# A nanobody against the citrate lyase acyl carrier protein

A glutamate projects from a helix of the target, offering a negative charge to arginines in the nanobody's CDR3 loop. Around it lies a mostly helical surface with acidic, aromatic and small side chains. The target is citrate lyase subunit gamma, an acyl carrier protein from Selenomonadales.

Target sequence: MSETKRLRHAATAGFEEKNDLLVRAVPANQGAGIQISITSPVLLQFGDHIRDLVAETVKTAGFDDIIVEIKDKGAWDYTIQARLLAALERGMKDE

Starting nanobody (VHH): DVQLQASGGGSVQAGGSLRLSCVASQNISIFSILGWYRQVPGSQRERVALILLDSTYYAGSVEGRFTISRDNAKNSIYLQMNNLKPEDSAVYYCRARNYFYYWGQGTQVTVSS

In silico complex, binder last:
């Protein structure tokens, strides 16, 4: 929201377990946009919703250029958002 | 169905302060994104200040001057606007999101130099 951020390095959060998800956030080149890939048992019914939720979350957190990979195992919306924010936070820390 | 009622707008001289309130008809703890947007005629609505889960985010143009907060007991979110500038003049809207999106009606803020 304040200034556009660039992820400093790849980072993950969460687990490929029932009612959870594994998120991998990866830096993208300037201008690449938000690129989202999702696997999920509910992809046919809720894939567009999940994609929109992820896009809004990363934009709200201040990222315009990022790759997000999601392996969902039936996570609730708030779990998706929480794991994503954790991955973004980890990806901004110095390593 | 959730209704959002925004209030607190008005006219103020540059350097002044206003506090906007947005009251929800239901418990606001069910929303993962709450916040304030603003719009000047002829432009798209822009994000001003958001609460995403428990973290707050601000537009660069308002950071340090505006503070978003919430009071779950009163089903309300607030925007404290300090050191107002003429470029802050806009219609301010509150918004809440869970699976669905809900918008309040706007409240006009006018800052004169």
């Amino acid at each position: 929201m304040s200034e556009t951020k660039r992820l400093r390095h790849a980072a993950t959060a969460g687990f490929e377990e029932k009612n959870d998800l594994l998120v991998r956030a990866v830096p993208a080149n300037q201008g690449a946009g938000i690129q989202i890939s999702i696997t999920s048992p509910v992809l046919l019914q809720f894939g567009d919703h999940i994609r929109d939720l992820v896009a809004e979350t990363v934009k709200t957190a201040g990222f315009d250029d990022i790759i997000v990979e999601i392996k969902d195992k039936g996570a609730w919306d708030y779990t998706i958002q929480a794991r994503l924010l954790a991955a973004l936070e980890r990806g901004m820390k110095d390593e | 169905d959730v209704q959002l009622q925004a209030s607190g707008g008005g006219s103020v001289q540059a350097g002044g302060s206003l506090r906007l309130s947005c009251v929800a008809s239901q418990n606001i703890s069910i929303f993962s994104i709450l916040g304030w947007y603003r719009q000047v005629p002829g432009s798209q609505r822009e994000r001003v200040a958001l609460i995403l889960l428990d973290s707050t985010y601000y537009a660069g143009s308002v950071e340090g001057r505006f503070t978003i907060s919430r009071d779950n007991a009163k089903n309300s979110i607030y925007l404290q606007m300090n050191n107002l500038k003429p470029e802050d003049s806009a219609v301010y809207y509150c918004r809440a999101r869970n699976y669905f999106y809900y918008w309040g009606q706007g409240t006009q803020v006018t800052v004169s130099s």

All structures and outcomes here are computed, with each verdict resting on a predicted interface and none on a laboratory measurement. Residues are numbered sequentially along each chain, without an antibody numbering scheme. Every round makes its changes in the nanobody, working from the best design so far.

1. What happens when p.Ser32His in CDR1 is paired with p.Tyr99Phe in CDR3? The result is a large predicted loss. In the starting design, Ser32 hydrogen bonds to target Gln81, and Tyr99 rests against target Phe46 and His49. The variant enlarges the first side chain and strips a hydroxyl from the second. It cannot be placed reliably on the target, and this round alone cannot apportion blame.

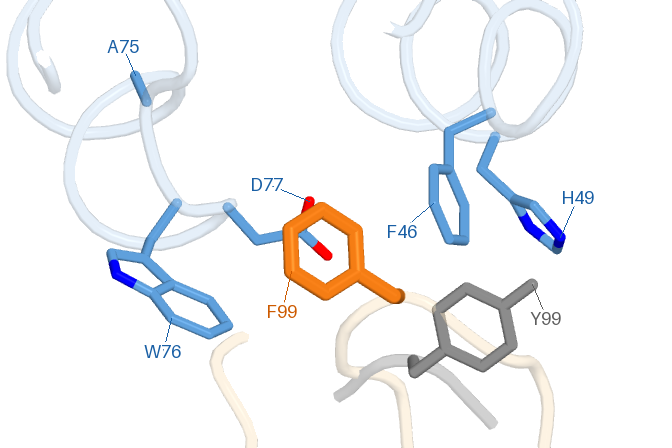
The p.Tyr99Phe change near target Phe46, His49 and Asp77, with the old side chain gray, the new one orange and target residues blue. The close-ups each come from a single predicted structure, whose polar contacts are dashed; the discussion ignores those that don't recur across predictions.

2. How does p.Ile30Ser in CDR1 fare? It is predicted to weaken binding greatly. Ile30 has no consistent contact with the target, yet the serine variant has no dependable bound arrangement. The contacts do not explain this, though the isoleucine may support the loop's shape.

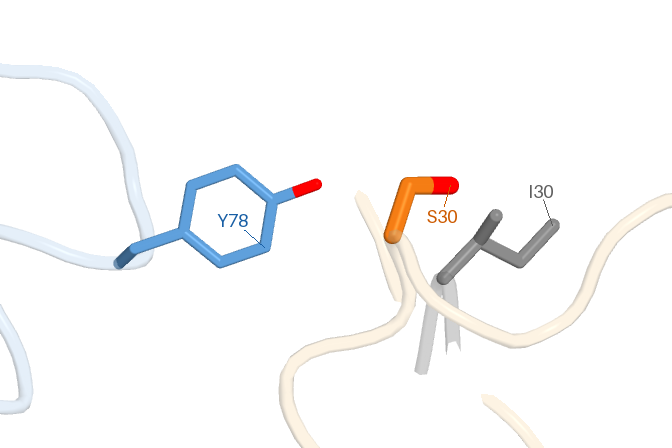
The p.Ile30Ser change, shown with target Tyr78.

3. What do p.Leu50Pro and p.Tyr57Phe do in CDR2? Together they are predicted to destabilize the complex. Leu50 lies against target Met1 and Thr60, and Tyr57 against target Thr60 and Ala61, but where their replacements sit is uncertain. Proline lacks a backbone NH and could disturb the strand, although the missing tyrosine hydroxyl may also matter.

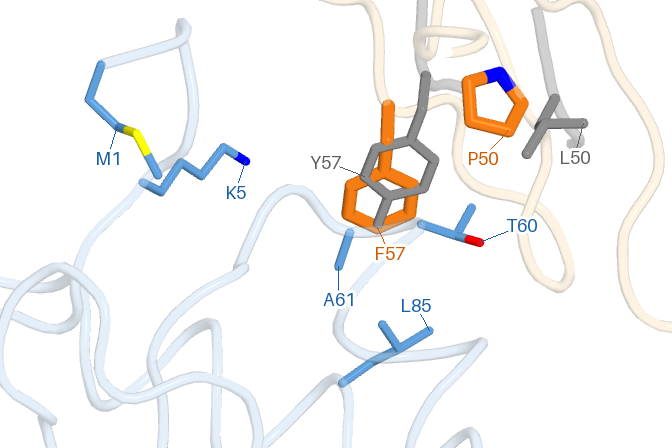
The p.Leu50Pro and p.Tyr57Phe changes, with target Met1, Thr60 and Ala61.

4. What follows from p.Leu53Gly in CDR2? A large predicted loss follows. The nanobody's Leu53 covers target Gln81 and Ala82, and with glycine no convincing complex emerges. Removing the side chain probably costs that packing and may also loosen the loop.

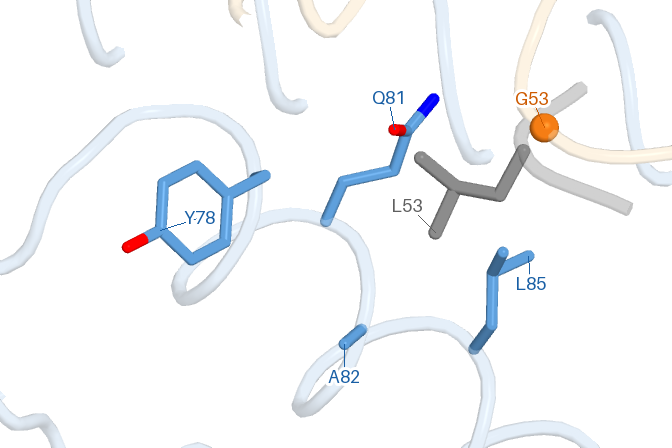
The p.Leu53Gly change beside target Tyr78, Gln81, Ala82 and Leu85.

5. How does CDR1 respond to p.Ser32His with p.Ile33Val? The pair is predicted to weaken binding sharply. Ser32 bonds to target Gln81 while Ile33 leans on target Glu56, and the variant's contacts are too uncertain to read. Histidine may crowd a spot that suits serine, or the shorter valine may leave a gap.

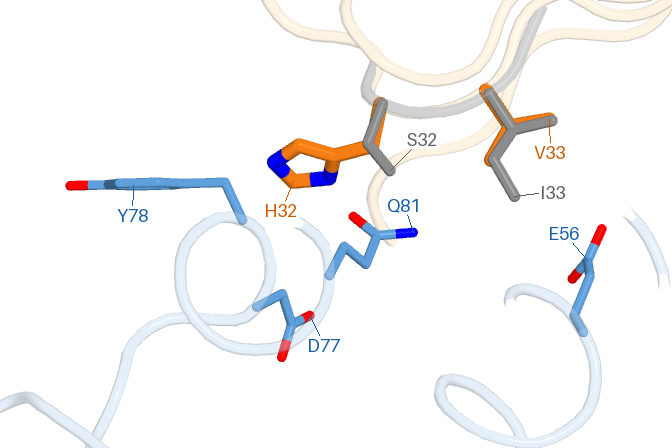
The p.Ser32His and p.Ile33Val variant laid onto the earlier design's pose, with target Glu56, Tyr78 and Gln81.

6. What if p.Ser32His comes with p.Leu52Ile in CDR2? This is predicted to destabilize the complex severely. Leu52 sits against target Thr57, Thr60 and Leu85, while Ser32 engages target Gln81, and the variant has no trustworthy placement. Histidine at 32 is common to three large losses, which makes it a suspect, though it has not been tried alone.

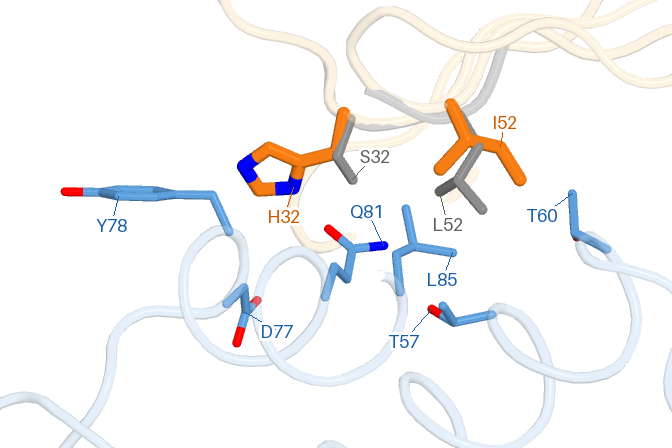
The p.Ser32His and p.Leu52Ile variant laid onto the earlier design's pose, with target Thr57, Thr60, Gln81 and Leu85.

7. Where do p.Tyr58Trp in CDR2 and p.Tyr99Thr in CDR3 lead? They bring a predicted loss. Tyr58 shares a backbone hydrogen bond with target Ser2, which tryptophan could in principle keep. Threonine, however, has no ring to offer target Phe46 and His49. With the bound geometry unresolved, either the added bulk or the lost ring could be responsible.

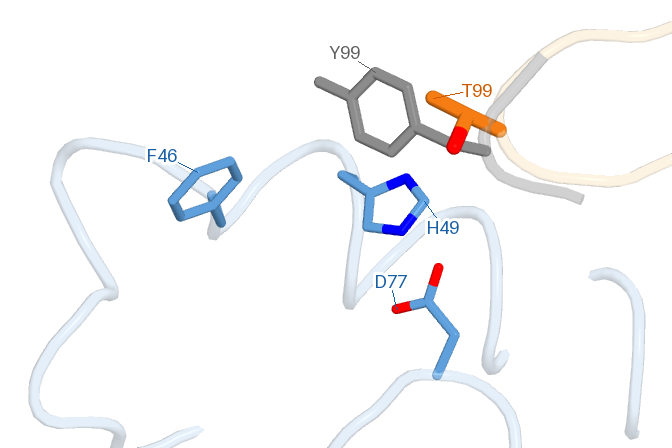
The p.Tyr99Thr change near target Phe46, His49 and Asp77.

8. What comes of p.Leu50Ile in CDR2 with p.Tyr99Phe? The pair is predicted to stabilize the complex, and it becomes the best design so far. Ile50 keeps leucine's contact with target Thr60 but not with Met1, and Phe99 still meets target Phe46 and His49, so that packing needs no hydroxyl. Isoleucine's branching may suit the strand, but neither change can be credited alone. The result also casts further suspicion on His32 in round 1.

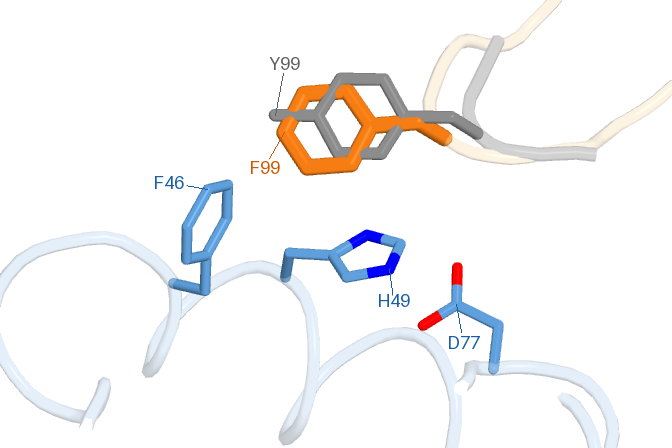
The p.Tyr99Phe change beside target Phe46, His49 and Asp77.

9. With Ile50 and Phe99 carried forward, what do p.Ser55Arg in CDR2 and p.Arg97Ala in CDR3 do? They produce a large predicted loss. Ser55 has no regular partner on the target, whereas Arg97 forms salt bridges with target Asp52 and Glu56 and lies along target Leu53. The variant cannot be positioned with confidence. Losing Arg97's charge and reach is the likelier cause, though the new arginine may contribute.

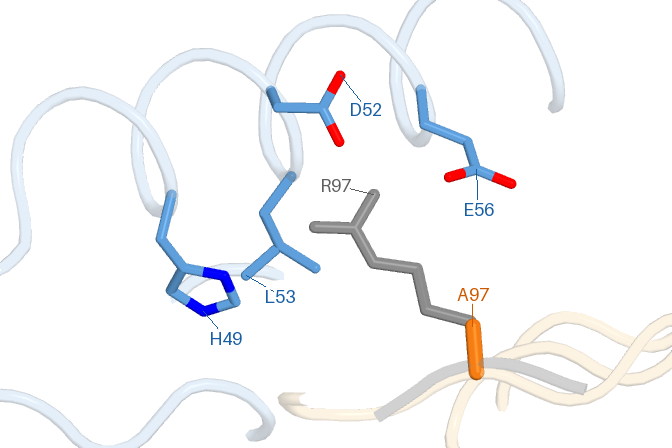
The p.Arg97Ala change laid onto the earlier design's pose, with target His49, Asp52, Leu53 and Glu56.

10. How does CDR2 take p.Leu53Phe and p.Tyr57Trp? They are predicted to weaken binding substantially. In the best design so far, the nanobody's Leu53 touches target Tyr78 as well as Gln81 and Ala82, and Tyr57 covers target Thr60 and Ala61. Both replacements are bulkier and may not fit, but there is no reliable complex in which to check.

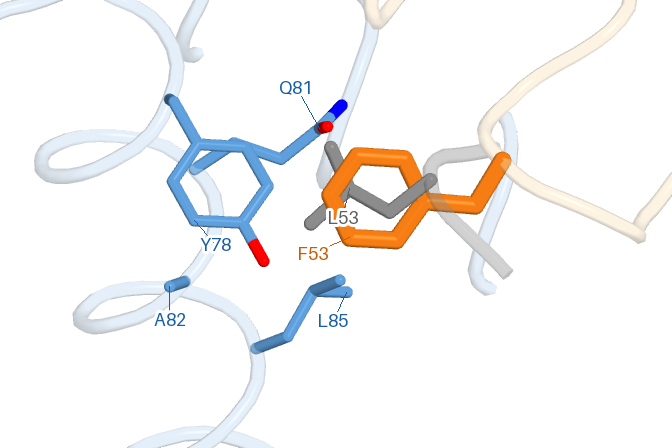
The p.Leu53Phe change among target Tyr78, Gln81, Ala82 and Leu85.

11. What about p.Leu53His alone? It is predicted to destabilize the complex greatly. Leucine's packing against target Tyr78, Gln81 and Ala82 gives way to an ill-defined interface. A flat, polar ring seems a poor substitute for a branched hydrocarbon here.

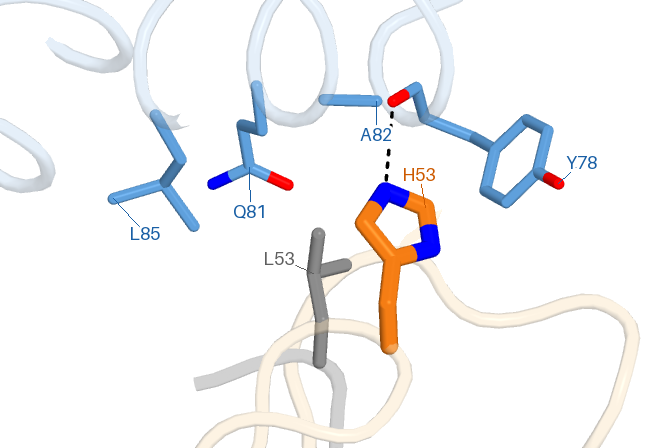
The p.Leu53His change with target Tyr78, Gln81, Ala82 and Leu85.

12. What does p.Phe99Gln do in CDR3? It gives a predicted loss. Phenylalanine lies against target Phe46 and His49, while glutamine only grazes His49. As this is a single change, it suggests that the target's aromatic patch prefers a ring to a flexible amide, which also fits the threonine in round 7.

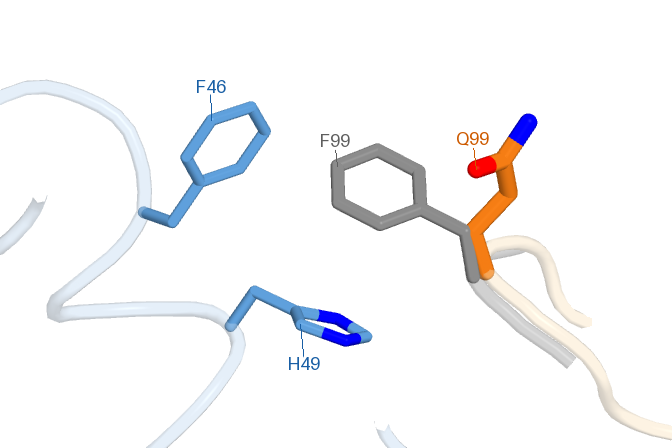
The p.Phe99Gln change next to target Phe46 and His49.

13. How does p.Leu53Ala compare in CDR2? The predicted loss is large. Alanine's methyl group is probably too short to span target Tyr78, Gln81 and Ala82, and no clear binding mode appears. Alongside the glycine and histidine results, this suggests that the position needs leucine's size as well as its nonpolar character.

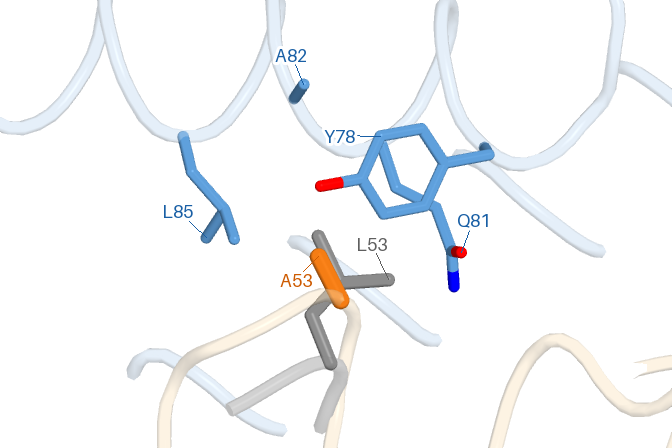
The p.Leu53Ala change near target Tyr78, Gln81, Ala82 and Leu85.

14. What happens in CDR3 with p.Arg97Ile and p.Phe99Tyr? The combination is predicted to weaken binding severely. Isoleucine might pack against target Leu53, but it cannot replace the salt bridges to target Asp52 and Glu56, and the variant's placement is uncertain. Tyrosine at 99 already meets target Phe46 and His49 in the starting design, so the missing arginine is the stronger suspect, as in round 9.

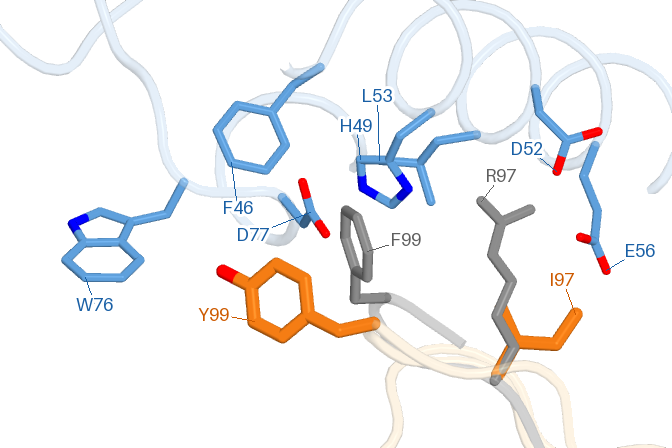
The p.Arg97Ile and p.Phe99Tyr variant laid onto the earlier design's pose, with target Phe46, His49, Asp52 and Glu56.

15. What does p.Leu52Ile do by itself in CDR2? It is predicted to strengthen binding greatly and is carried forward. Ile52 stays against target Thr57 and Thr60 and trades target Leu85 for Gln81. Nearby, Ser32's hydrogen bond to target Gln81 becomes a backbone one, and Ile33 gains contact with target Leu53. Moving the side chain's branch point may let CDR1 and CDR2 settle more snugly. The loss in round 6 therefore probably reflects His32, although the parent design also differs.

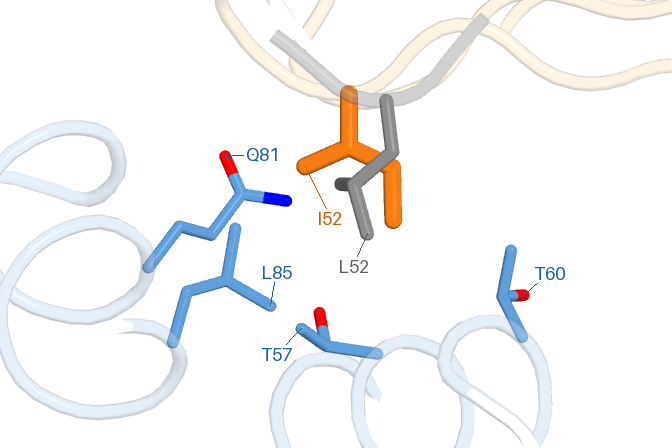
The p.Leu52Ile change among target Thr57, Thr60, Gln81 and Leu85.

16. What is the effect of p.Ile33Tyr in CDR1 with p.Tyr101His in CDR3? They are predicted to destabilize the complex strongly. Tyr33 keeps contact with target Glu56 but leaves target Leu53 to touch and hydrogen bond with Thr60. His101 only brushes target Asp52, where tyrosine makes a hydrogen bond. Ser32's backbone bond to target Gln81 reverts to its earlier form, and the nanobody's framework Arg47 gains a hydrogen bond to target Thr60. The new bonds apparently do not repay what is lost, and either change could be responsible.

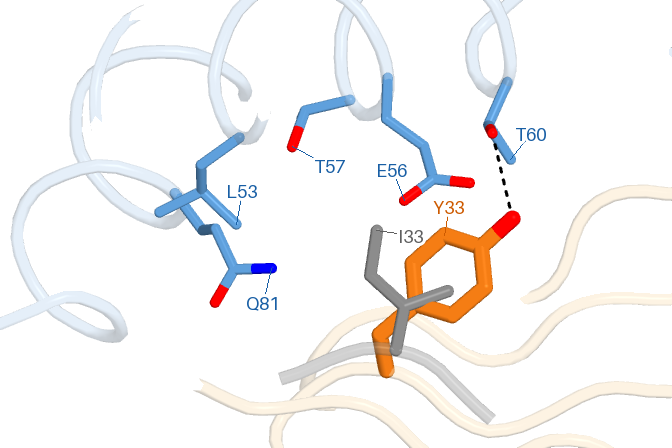
The p.Ile33Tyr change with target Leu53, Glu56, Thr60 and Gln81.

The best design overall comes from round 15. It carries p.Leu50Ile, p.Leu52Ile and p.Tyr99Phe, and shows a large predicted gain over the start, with a confidently modelled interface.

Final sequence: DVQLQASGGGSVQAGGSLRLSCVASQNISIFSILGWYRQVPGSQRERVAIIILDSTYYAGSVEGRFTISRDNAKNSIYLQMNNLKPEDSAVYYCRARNFFYYWGQGTQVTVSS

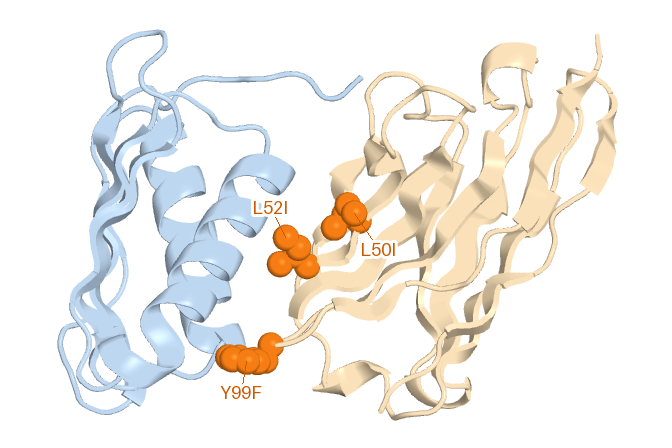
The whole final complex, with the target pale blue, the nanobody pale orange and the side chains that differ from the start as orange spheres.

On this target, the predictions favor a CDR3 that meets acid with base and ring with ring. Arg95 pairs with target Glu56, Arg97 bridges target Asp52 and Glu56, and Tyr101 hydrogen bonds to that same aspartate. An aromatic residue at 99 covers target Phe46 and His49. The case for Arg95 rests on the modelled structure alone, and Arg97 and Tyr101 are changed only alongside other positions.

In CDR1 and CDR2, the predictions favor closely fitted, mostly nonpolar side chains. Ile33 meets target Leu53 and Glu56, while Ile50, Ile52 and Tyr57 gather around target Thr60, with isoleucine at 52 the clearest single gain. Leucine at 53 suits target Tyr78, Gln81 and Ala82, and a small serine at 32 sits well beside that glutamine.

The predictions argue against shrinking the nanobody's Leu53 or making it polar, removing the ring at 99, and putting serine at 30. Less directly, the paired changes warn against histidine at 32, proline at 50, bulkier rings at 33, 53 or 57, and giving up the positive charge at 97.